Interviewer: The target is a DUF4258 domain-containing protein from Leptolyngbyaceae.

Target sequence: MGFYLSKHAEQQLERRKIPSELLNSVLERPQQVIEQDDSTHIYQSQLRFENGRSYLLRVVVSAQTEPAIVMTVYKTNQISRYWRSE

Starting binder sequence: DEEDEEDDLIELIIRYAQELFKRYHSPELLEEADAFLIEADEAGTKEEIKKLAKKYMKILEEIVKKLES

Predicted complex (target, then binder):
Amino acid sequence: MGFYLSKHAEQQLERRKIPSELLNSVLERPQQVIEQDDSTHIYQSQLRFENGRSYLLRVVVSAQTEPAIVMTVYKTNQISRYWRSE
Amino acid sequence: DEEDEEDDLIELIIRYAQELFKRYHSPELLEEADAFLIEADEAGTKEEIKKLAKKYMKILEEIVKKLES
């Protein structure tokens, strides 16, 4: 499945200093995929960033189109808030 | 879990903003949702998260009102 980055998502990568290789790893090999509804999925992985700390990288994907669109990206240290245990 | 209530509220705000973006296509909607998430990460209490949610719901509604005018 192919993905296009929205302009907003591109800006978020720059603003939050999220390396594109980490984004690609989540899109290609997500540790979890959460279906919020029929057309919106969250791809997410716990990843080690350049500062040596682990964060959850959440990627919001609209599946209304093919290719799917990355609507935004979100890096958080609040892993337990978003991580699905089952 | 009490944290489930906070997580549910955060999720509600995020889903609402995403649905609005799919309908109106304004990047402001996602920008405010992302700002909310950053502030929620820094919040230390359930009451702070509730206040943030109310603030951002109003912001999102104001954006929609501008788009519909």
């Amino acid at each position: 499945m192919g993905f296009y980055l929205s302009k907003h998502a591109e800006q978020q990568l720059e603003r939050r200093k999220i390396p594109s290789e980490l984004l690609n790893s989540v899109l290609e090999r997500p540790q979890q995929v959460i279906e919020q509804d029929d057309s919106t999925h969250i791809y997410q992985s716990q990843l080690r960033f350049e500062n040596g700390r682990s964060y959850l990288l959440r990627v919001v994907v609209s599946a209304q189109t093919e290719p799917a669109i990355v609507m935004t990206v979100y890096k958080t240290n609040q892993i337990s808030r978003y991580w699905r245990s089952e | 879990d009490e944290e489930d209530e906070e997580d549910d509220l955060i999720e509600l705000i995020i889903r609402y903003a995403q649905e609005l973006f799919k309908r109106y296509h304004s990047p402001e909607l996602l920008e405010e949702a992302d700002a909310f998430l950053i502030e929620a990460d820094e919040a230390g209490t359930k009451e702070e998260i509730k206040k943030l949610a109310k603030k951002y719901m109003k912001i999102l509604e104001e954006i929609v009102k501008k788009l519909e005018s």

Every structure and every effect discussed here is computed by a structure prediction model, which scores the interface; none is measured. The first step makes two edits to the binder, I to V at position 10 and L to N at position 30. What do the old residues touch?

Designer: I10, on the first helix, packs against the target's R81. L30, on the second, packs against H8 and M71. The pair is predicted to weaken binding sharply, and the starting design remains the current lead. The model reaches no pose it trusts, so there are no new contacts to read. A likely factor is N30, which puts a polar group where a greasy one met M71, though the edits aren't separated.

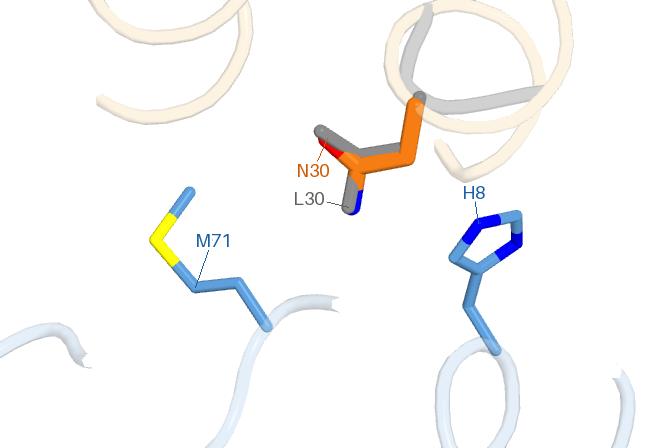
Binder edit L to N at position 30, with the old side chain in gray, the new one in orange and the target's H8 and M71 in blue, laid onto the earlier design's pose. Each close-up shows one of several predicted models, with close polar atoms joined by dashes; the discussion ignores those that don't recur across predictions.

Interviewer: The next step has K to T at position 22 and A to Y at position 40. What is there beforehand?

Designer: K22, late in helix 1, forms a salt bridge with the target's D37, hydrogen-bonds to S39 and T40, and packs on Q64. A40, in helix 2, uses its backbone to hydrogen-bond to R81. With both edits, the complex is predicted to be strongly destabilized, so the lead stands. Again no reliable pose emerges. Tyrosine is far bulkier than alanine and may crowd the spot where A40 sits close to R81.

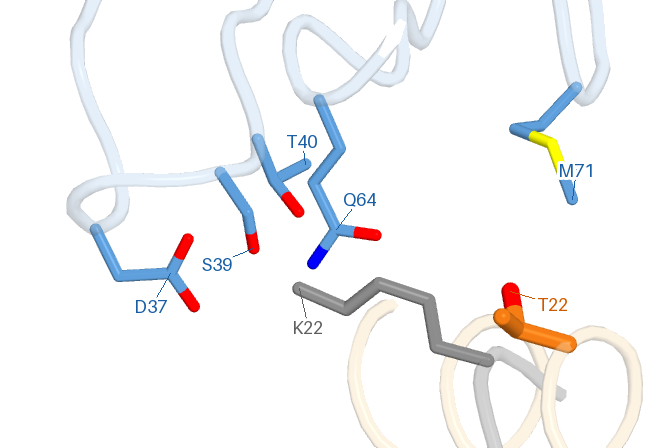
Binder edit K to T at position 22, near the target's D37, S39, T40, Q64 and M71.

Interviewer: Now three edits: E to M at position 6, E to G at position 11 and D to S at position 34.

Designer: E6 has no lasting contact. E11 hydrogen-bonds to the target's Q36, while D34 hydrogen-bonds to H8 and T72 and packs on Q12. Predicted binding is greatly reduced, and the current lead is kept. The modelled placement is too uncertain to interpret. Glycine has no side chain to replace E11's bond to Q36, which may contribute; the share due to M6 or S34 is unknown.

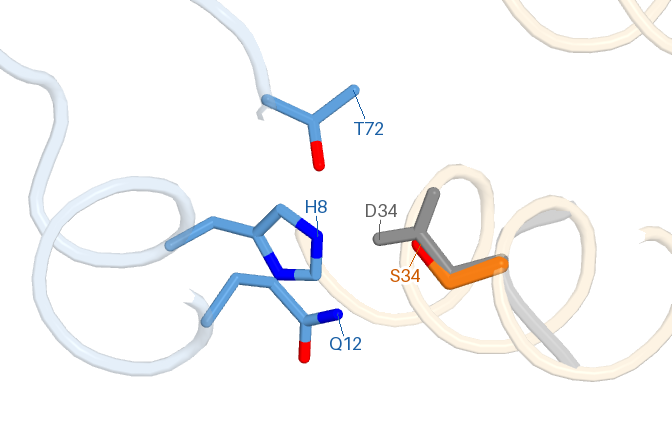
Binder edit D to S at position 34, beside the target's H8, Q12 and T72, laid onto the earlier design's pose.

Interviewer: The following step also changes three helix 1 residues: E to Q at position 3, D to A at position 7 and Q to G at position 18.

Designer: E3 touches nothing steadily. D7 packs on the target's R81 and forms a salt bridge with it, and Q18 packs on V60 and M71. Together the edits are predicted to strengthen binding by a large margin, and all three are carried forward. Q3 now hydrogen-bonds to S80, A7 packs on R81 and Y82, and G18 only grazes M71. Elsewhere, E6 picks up the salt bridge to R81, E11 gains one with R58, and I14 packs on V60, while K22 loses its salt bridge to D37 and R15 its bond to the backbone of Q36. One reading is that E6 takes over D7's charge pairing, leaving small A7 free to pack. No single edit can claim the gain.

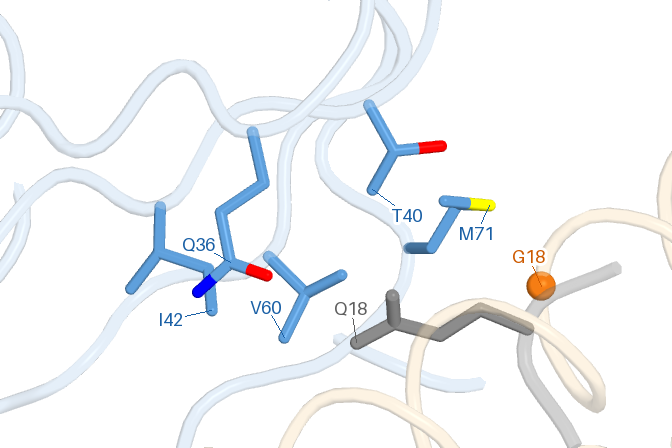
Binder edit Q to G at position 18, with the target's Q36, T40, I42, V60 and M71.

Interviewer: On that new lead come I to V at position 14, L to E at position 37 and A to L at position 43.

Designer: I14 packs on the target's V60. L37 packs on Y74 and hydrogen-bonds to it through its backbone. A43, in the loop after helix 2, makes only slight contact with R81. The triple variant is expected to be a much weaker binder, so the lead is unchanged. No contacts can be assigned with confidence. E37 probably hurts, since it sets a charge where a greasy side chain lay against an aromatic ring.

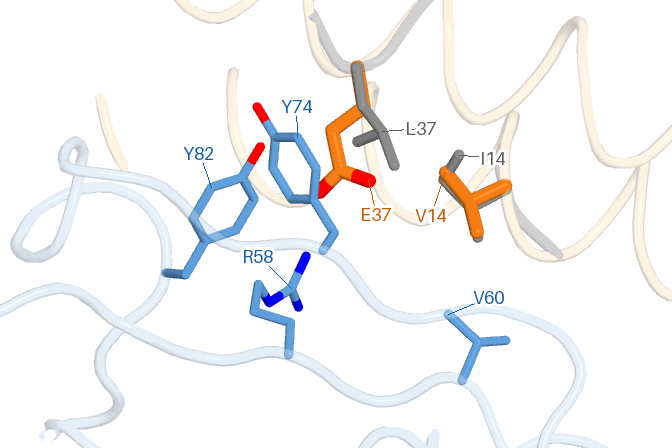
Binder edits L to E at position 37 and I to V at position 14, near the target's R58, V60, Y74 and Y82, laid onto the earlier design's pose.

Interviewer: I to V at position 10 returns, now with D to N at position 34.

Designer: In this lead I10 packs on the target's R81 and Y82, and D34 hydrogen-bonds to H8, Q12 and T72 while packing on Q12. The edits are predicted to diminish binding severely, and neither is kept. The model can't place the variant convincingly. The old contacts don't explain so large a drop, because asparagine is close to aspartate in size and still polar.

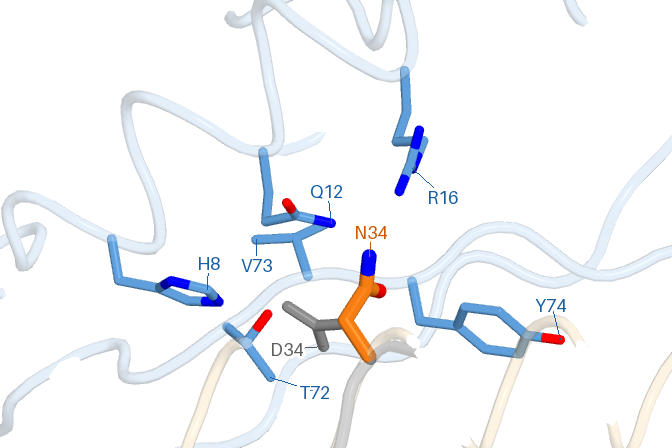
Binder edit D to N at position 34, near the target's H8, Q12, R16, T72, V73 and Y74, laid onto the earlier design's pose.

Interviewer: Next are G to A at position 18, E to L at position 31 and, once more, L to E at position 37.

Designer: G18 just grazes the target's M71. E31 packs on H8 and pairs with R15 of the binder itself, and L37 holds Y74 as before. This set is predicted to destabilize the complex badly, and the lead survives. There is no dependable pose. A charge at 37 facing Y74 is again a plausible culprit, but A18 and L31 can't be cleared.

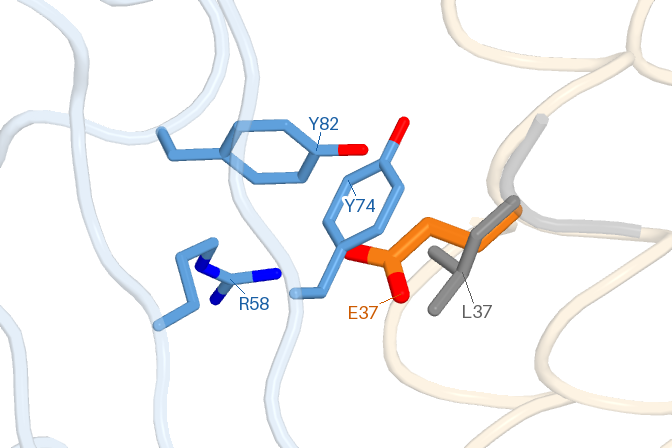
Binder edit L to E at position 37, with the target's R58, Y74 and Y82, laid onto the earlier design's pose.

Interviewer: What about F to Y at position 21 with E to F at position 31?

Designer: F21 has only a light touch on the target's M71, and E31 still packs on H8 and pairs with the binder's R15. Predicted binding is much reduced, so both edits are dropped. New contacts can't be read. Phenylalanine has no charge with which to keep the pairing to R15, which may loosen the binder's own surface.

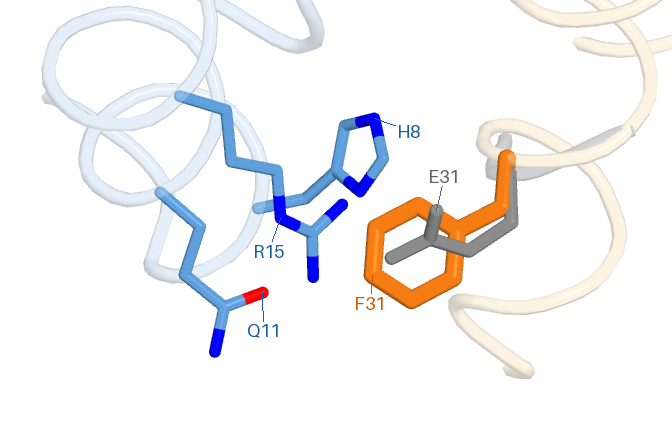
Binder edit E to F at position 31, near the target's H8, Q11 and R15, laid onto the earlier design's pose.

Interviewer: The next step takes E to R at position 6 and E to Q at position 11.

Designer: E6 forms a salt bridge with the target's R81. E11 forms one with R58, hydrogen-bonds to Q36, and packs on Q36 and I42. The double variant is expected to be a far weaker binder; the lead holds. The model offers no trustworthy placement. Charge is the likely reason: R6 would face R81 with a like charge, and neutral Q11 can't pair with R58.

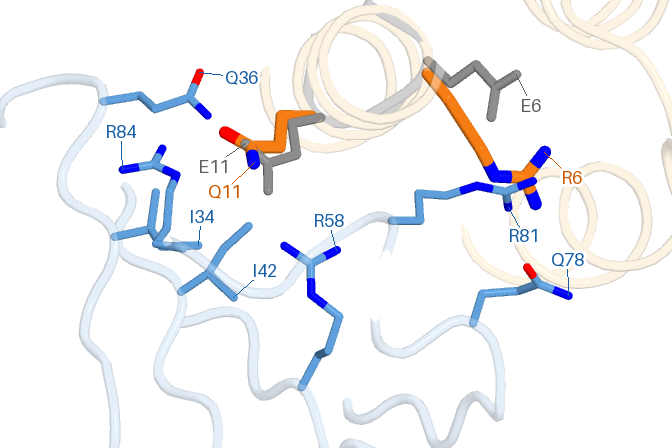
Binder edits E to Q at position 11 and E to R at position 6, near the target's I34, Q36, I42, R58, Q78, R81 and R84, laid onto the earlier design's pose.

Interviewer: Then E to K at position 19, L to I at position 37 and I to T at position 49.

Designer: E19 sits near the target's D37, a like charge, yet hydrogen-bonds to S39. L37 keeps its two contacts with Y74, and I49, in helix 3, skims R81. The step is predicted to weaken binding heavily and is rejected. Here there are contacts to inspect: K19 forms a salt bridge with D37, I37 packs on Y74 without the backbone bond, and T49 touches nothing steadily. D41 also loses its backbone bond to Q78. Those lost backbone bonds may matter, but the contacts don't account for the size of the fall.

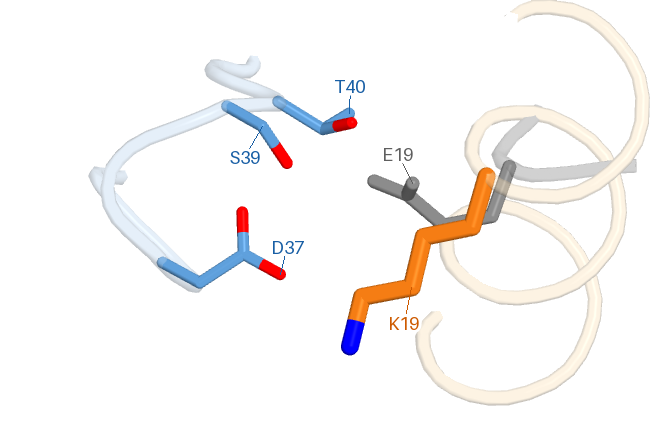
Binder edit E to K at position 19, with the target's D37, S39 and T40.

Interviewer: Two acids are swapped for each other's type: E to D at position 6 and D to E at position 41.

Designer: E6 has its salt bridge to the target's R81. D41 also pairs with R81, hydrogen-bonds to Y74 and T76, packs on Y74 and Q78, and bonds to Q78 through its backbone. The swap is predicted to diminish binding clearly, so the lead stays. D6 has no steady contact. E41 holds T76 and reaches the backbone of N77, but loses Y74, Q78 and R81. Side-chain length seems to matter as well as charge.

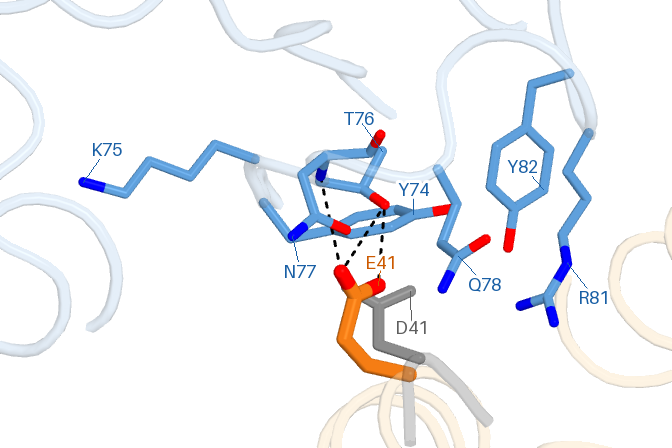
Binder edit D to E at position 41, near the target's Y74, K75, T76, N77, Q78, R81 and Y82.

Interviewer: Position 34 gets D to S again, this time with K to A at position 22.

Designer: K22 hydrogen-bonds to the target's S39 and T40 and packs on S62 and M71. D34 hydrogen-bonds to H8, Q12 and T72. The pair is predicted to boost binding greatly and becomes the current lead. A22 packs on Q64, and S34 keeps H8 and T72 but gives up Q12. F21 now packs on I69, L30 gains a backbone bond to H8, and D41 packs on T76. Other bonds vanish, including E11 to Q36 and E19 to S39, so the contacts only partly explain the gain. Small residues may simply allow a closer fit.

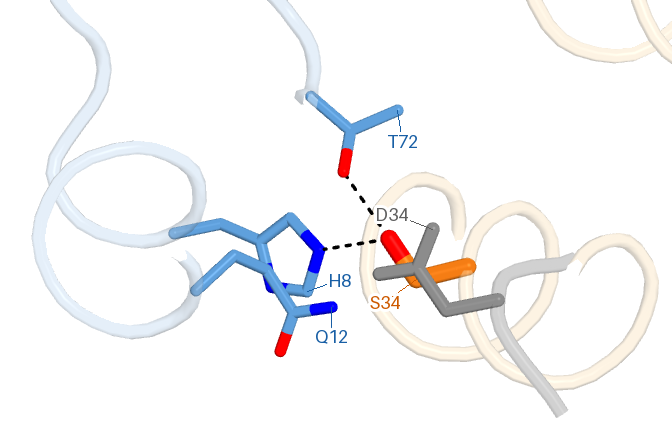
Binder edit D to S at position 34, with the target's H8, Q12 and T72.

Interviewer: From there, E to L at position 19 and D to R at position 41.

Designer: E19 is still close to the target's D37. D41 hydrogen-bonds to T76, packs on it, and bonds to Q78 through its backbone. Together, these edits are predicted to destabilize the complex severely, and the lead remains. No pose can be relied on. R41 brings positive charge to a region that includes the target's R81, a plausible source of repulsion.

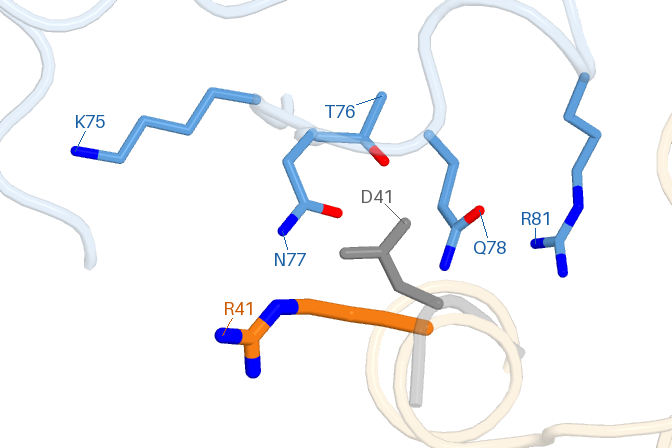
Binder edit D to R at position 41, near the target's K75, T76, N77, Q78 and R81, laid onto the earlier design's pose.

Interviewer: I to V at position 10 comes back, paired with P to D at position 27.

Designer: I10 packs on the target's R81 and Y82, and P27, at the start of helix 2, has no steady contact. Predicted binding is clearly improved, and both edits join the lead. V10 keeps Y82, while E6 now packs on R81 and I14 on I42. D27 comes just within reach of K7 and H8, where its negative charge may suit the lysine. Which edit helps more is unresolved.

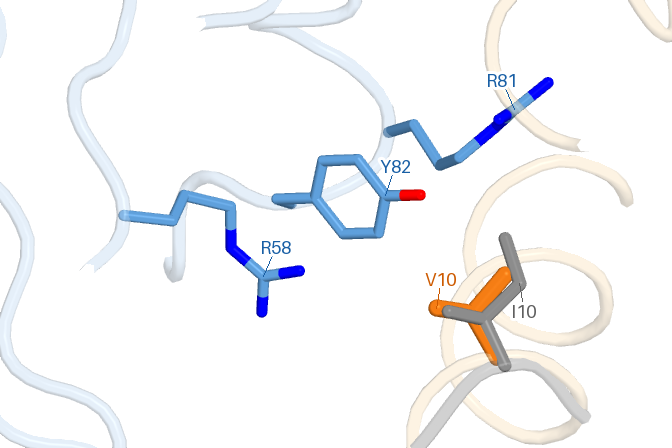
Binder edit I to V at position 10, with the target's R58, R81 and Y82.

Interviewer: Next, L to F at position 30 and A to V at position 40.

Designer: L30 packs on the target's H8 and M71 and has a backbone bond to H8; A40 has its backbone bond to R81. The variant is expected to be a much weaker binder, and the lead is retained. F30 still packs on H8 and M71, but both backbone bonds are gone, and V40 merely brushes R81 and Y82. The extra bulk may push the backbone out of place.

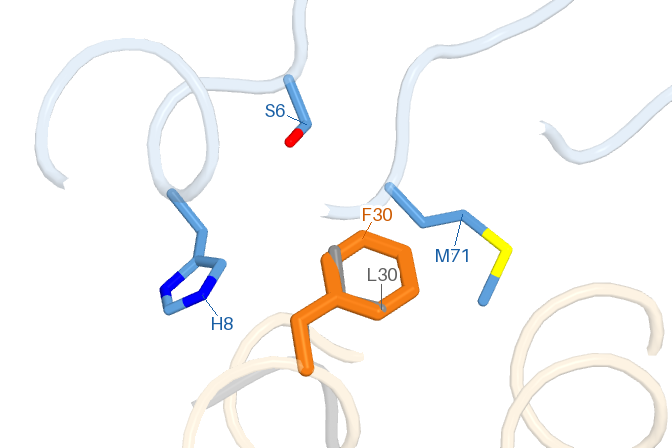
Binder edit L to F at position 30, near the target's S6, H8 and M71.

Interviewer: And V to Q at position 10, E to K at position 11 and L to I at position 30?

Designer: V10 packs on the target's Y82, E11 packs on Q36 and forms salt bridges with R58 and R84, and L30 is as before. The combination is predicted to weaken binding drastically, leaving the lead in place. Q10 still packs on Y82 and K11 on Q36, but both salt bridges are lost, as is the backbone bond at 30. A lysine facing two arginines is the clearest likely fault.

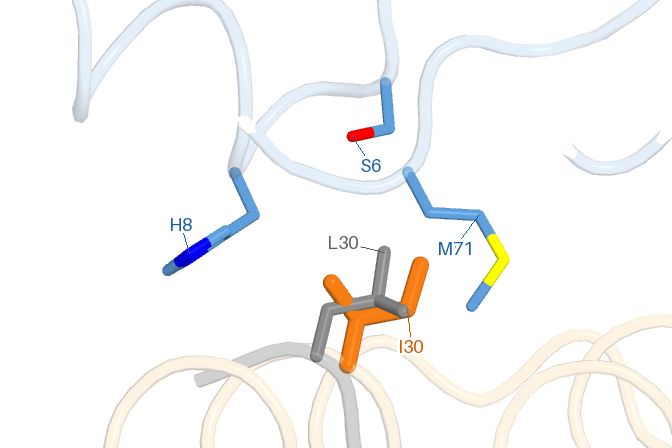
Binder edit L to I at position 30, with the target's S6, H8 and M71.

Interviewer: Which design finishes as the overall best?

Designer: The one carrying V10 and D27, along with Q3, A7, G18, A22 and S34 from earlier steps. It is predicted to bind far more strongly than the starting design.

Final binder sequence: DEQDEEADLVELIIRYAGELFARYHSDELLEEASAFLIEADEAGTKEEIKKLAKKYMKILEEIVKKLES

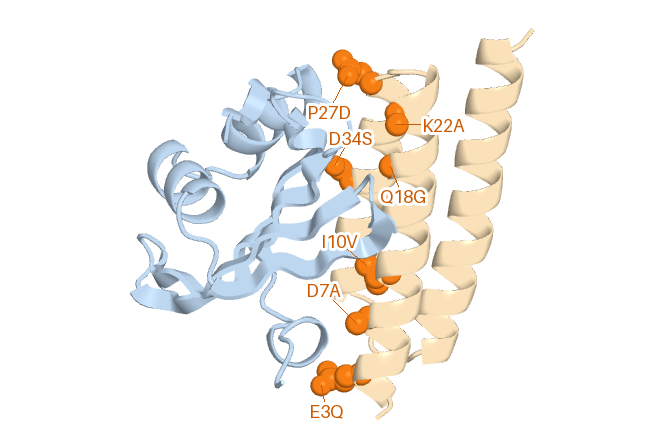
The whole final complex, with the target in pale blue, the binder in pale orange and the side chains that differ from the start as orange spheres.

Interviewer: So what does this target want from a binder?

Designer: The predictions favor acids facing its arginines. E11 pairs with R58 and R84, and each step replacing it with G, Q or K fares far worse, always alongside other edits. E6 suits R81, and D41 suits the T76 to Q78 stretch; even swapping their acid types together costs binding.

They also favor leucine at 30, against H8 and M71, and at 37, against Y74. N, F and I at 30, and E and I at 37, all appear only in losing combinations. Alanine at 40 looks best left small, since its backbone bonds to R81 and both Y and V come with large losses.

Small residues at 7, 22 and 34 belong to winning combinations, with A7 against R81 and Y82, A22 against Q64, and S34 bonding to H8 and T72. S34 and V10 also appear in losing steps, so their value may depend on their partners. What to avoid, on these predictions, is positive charge near the arginines, charge against Y74, and extra bulk where the backbone makes the contact.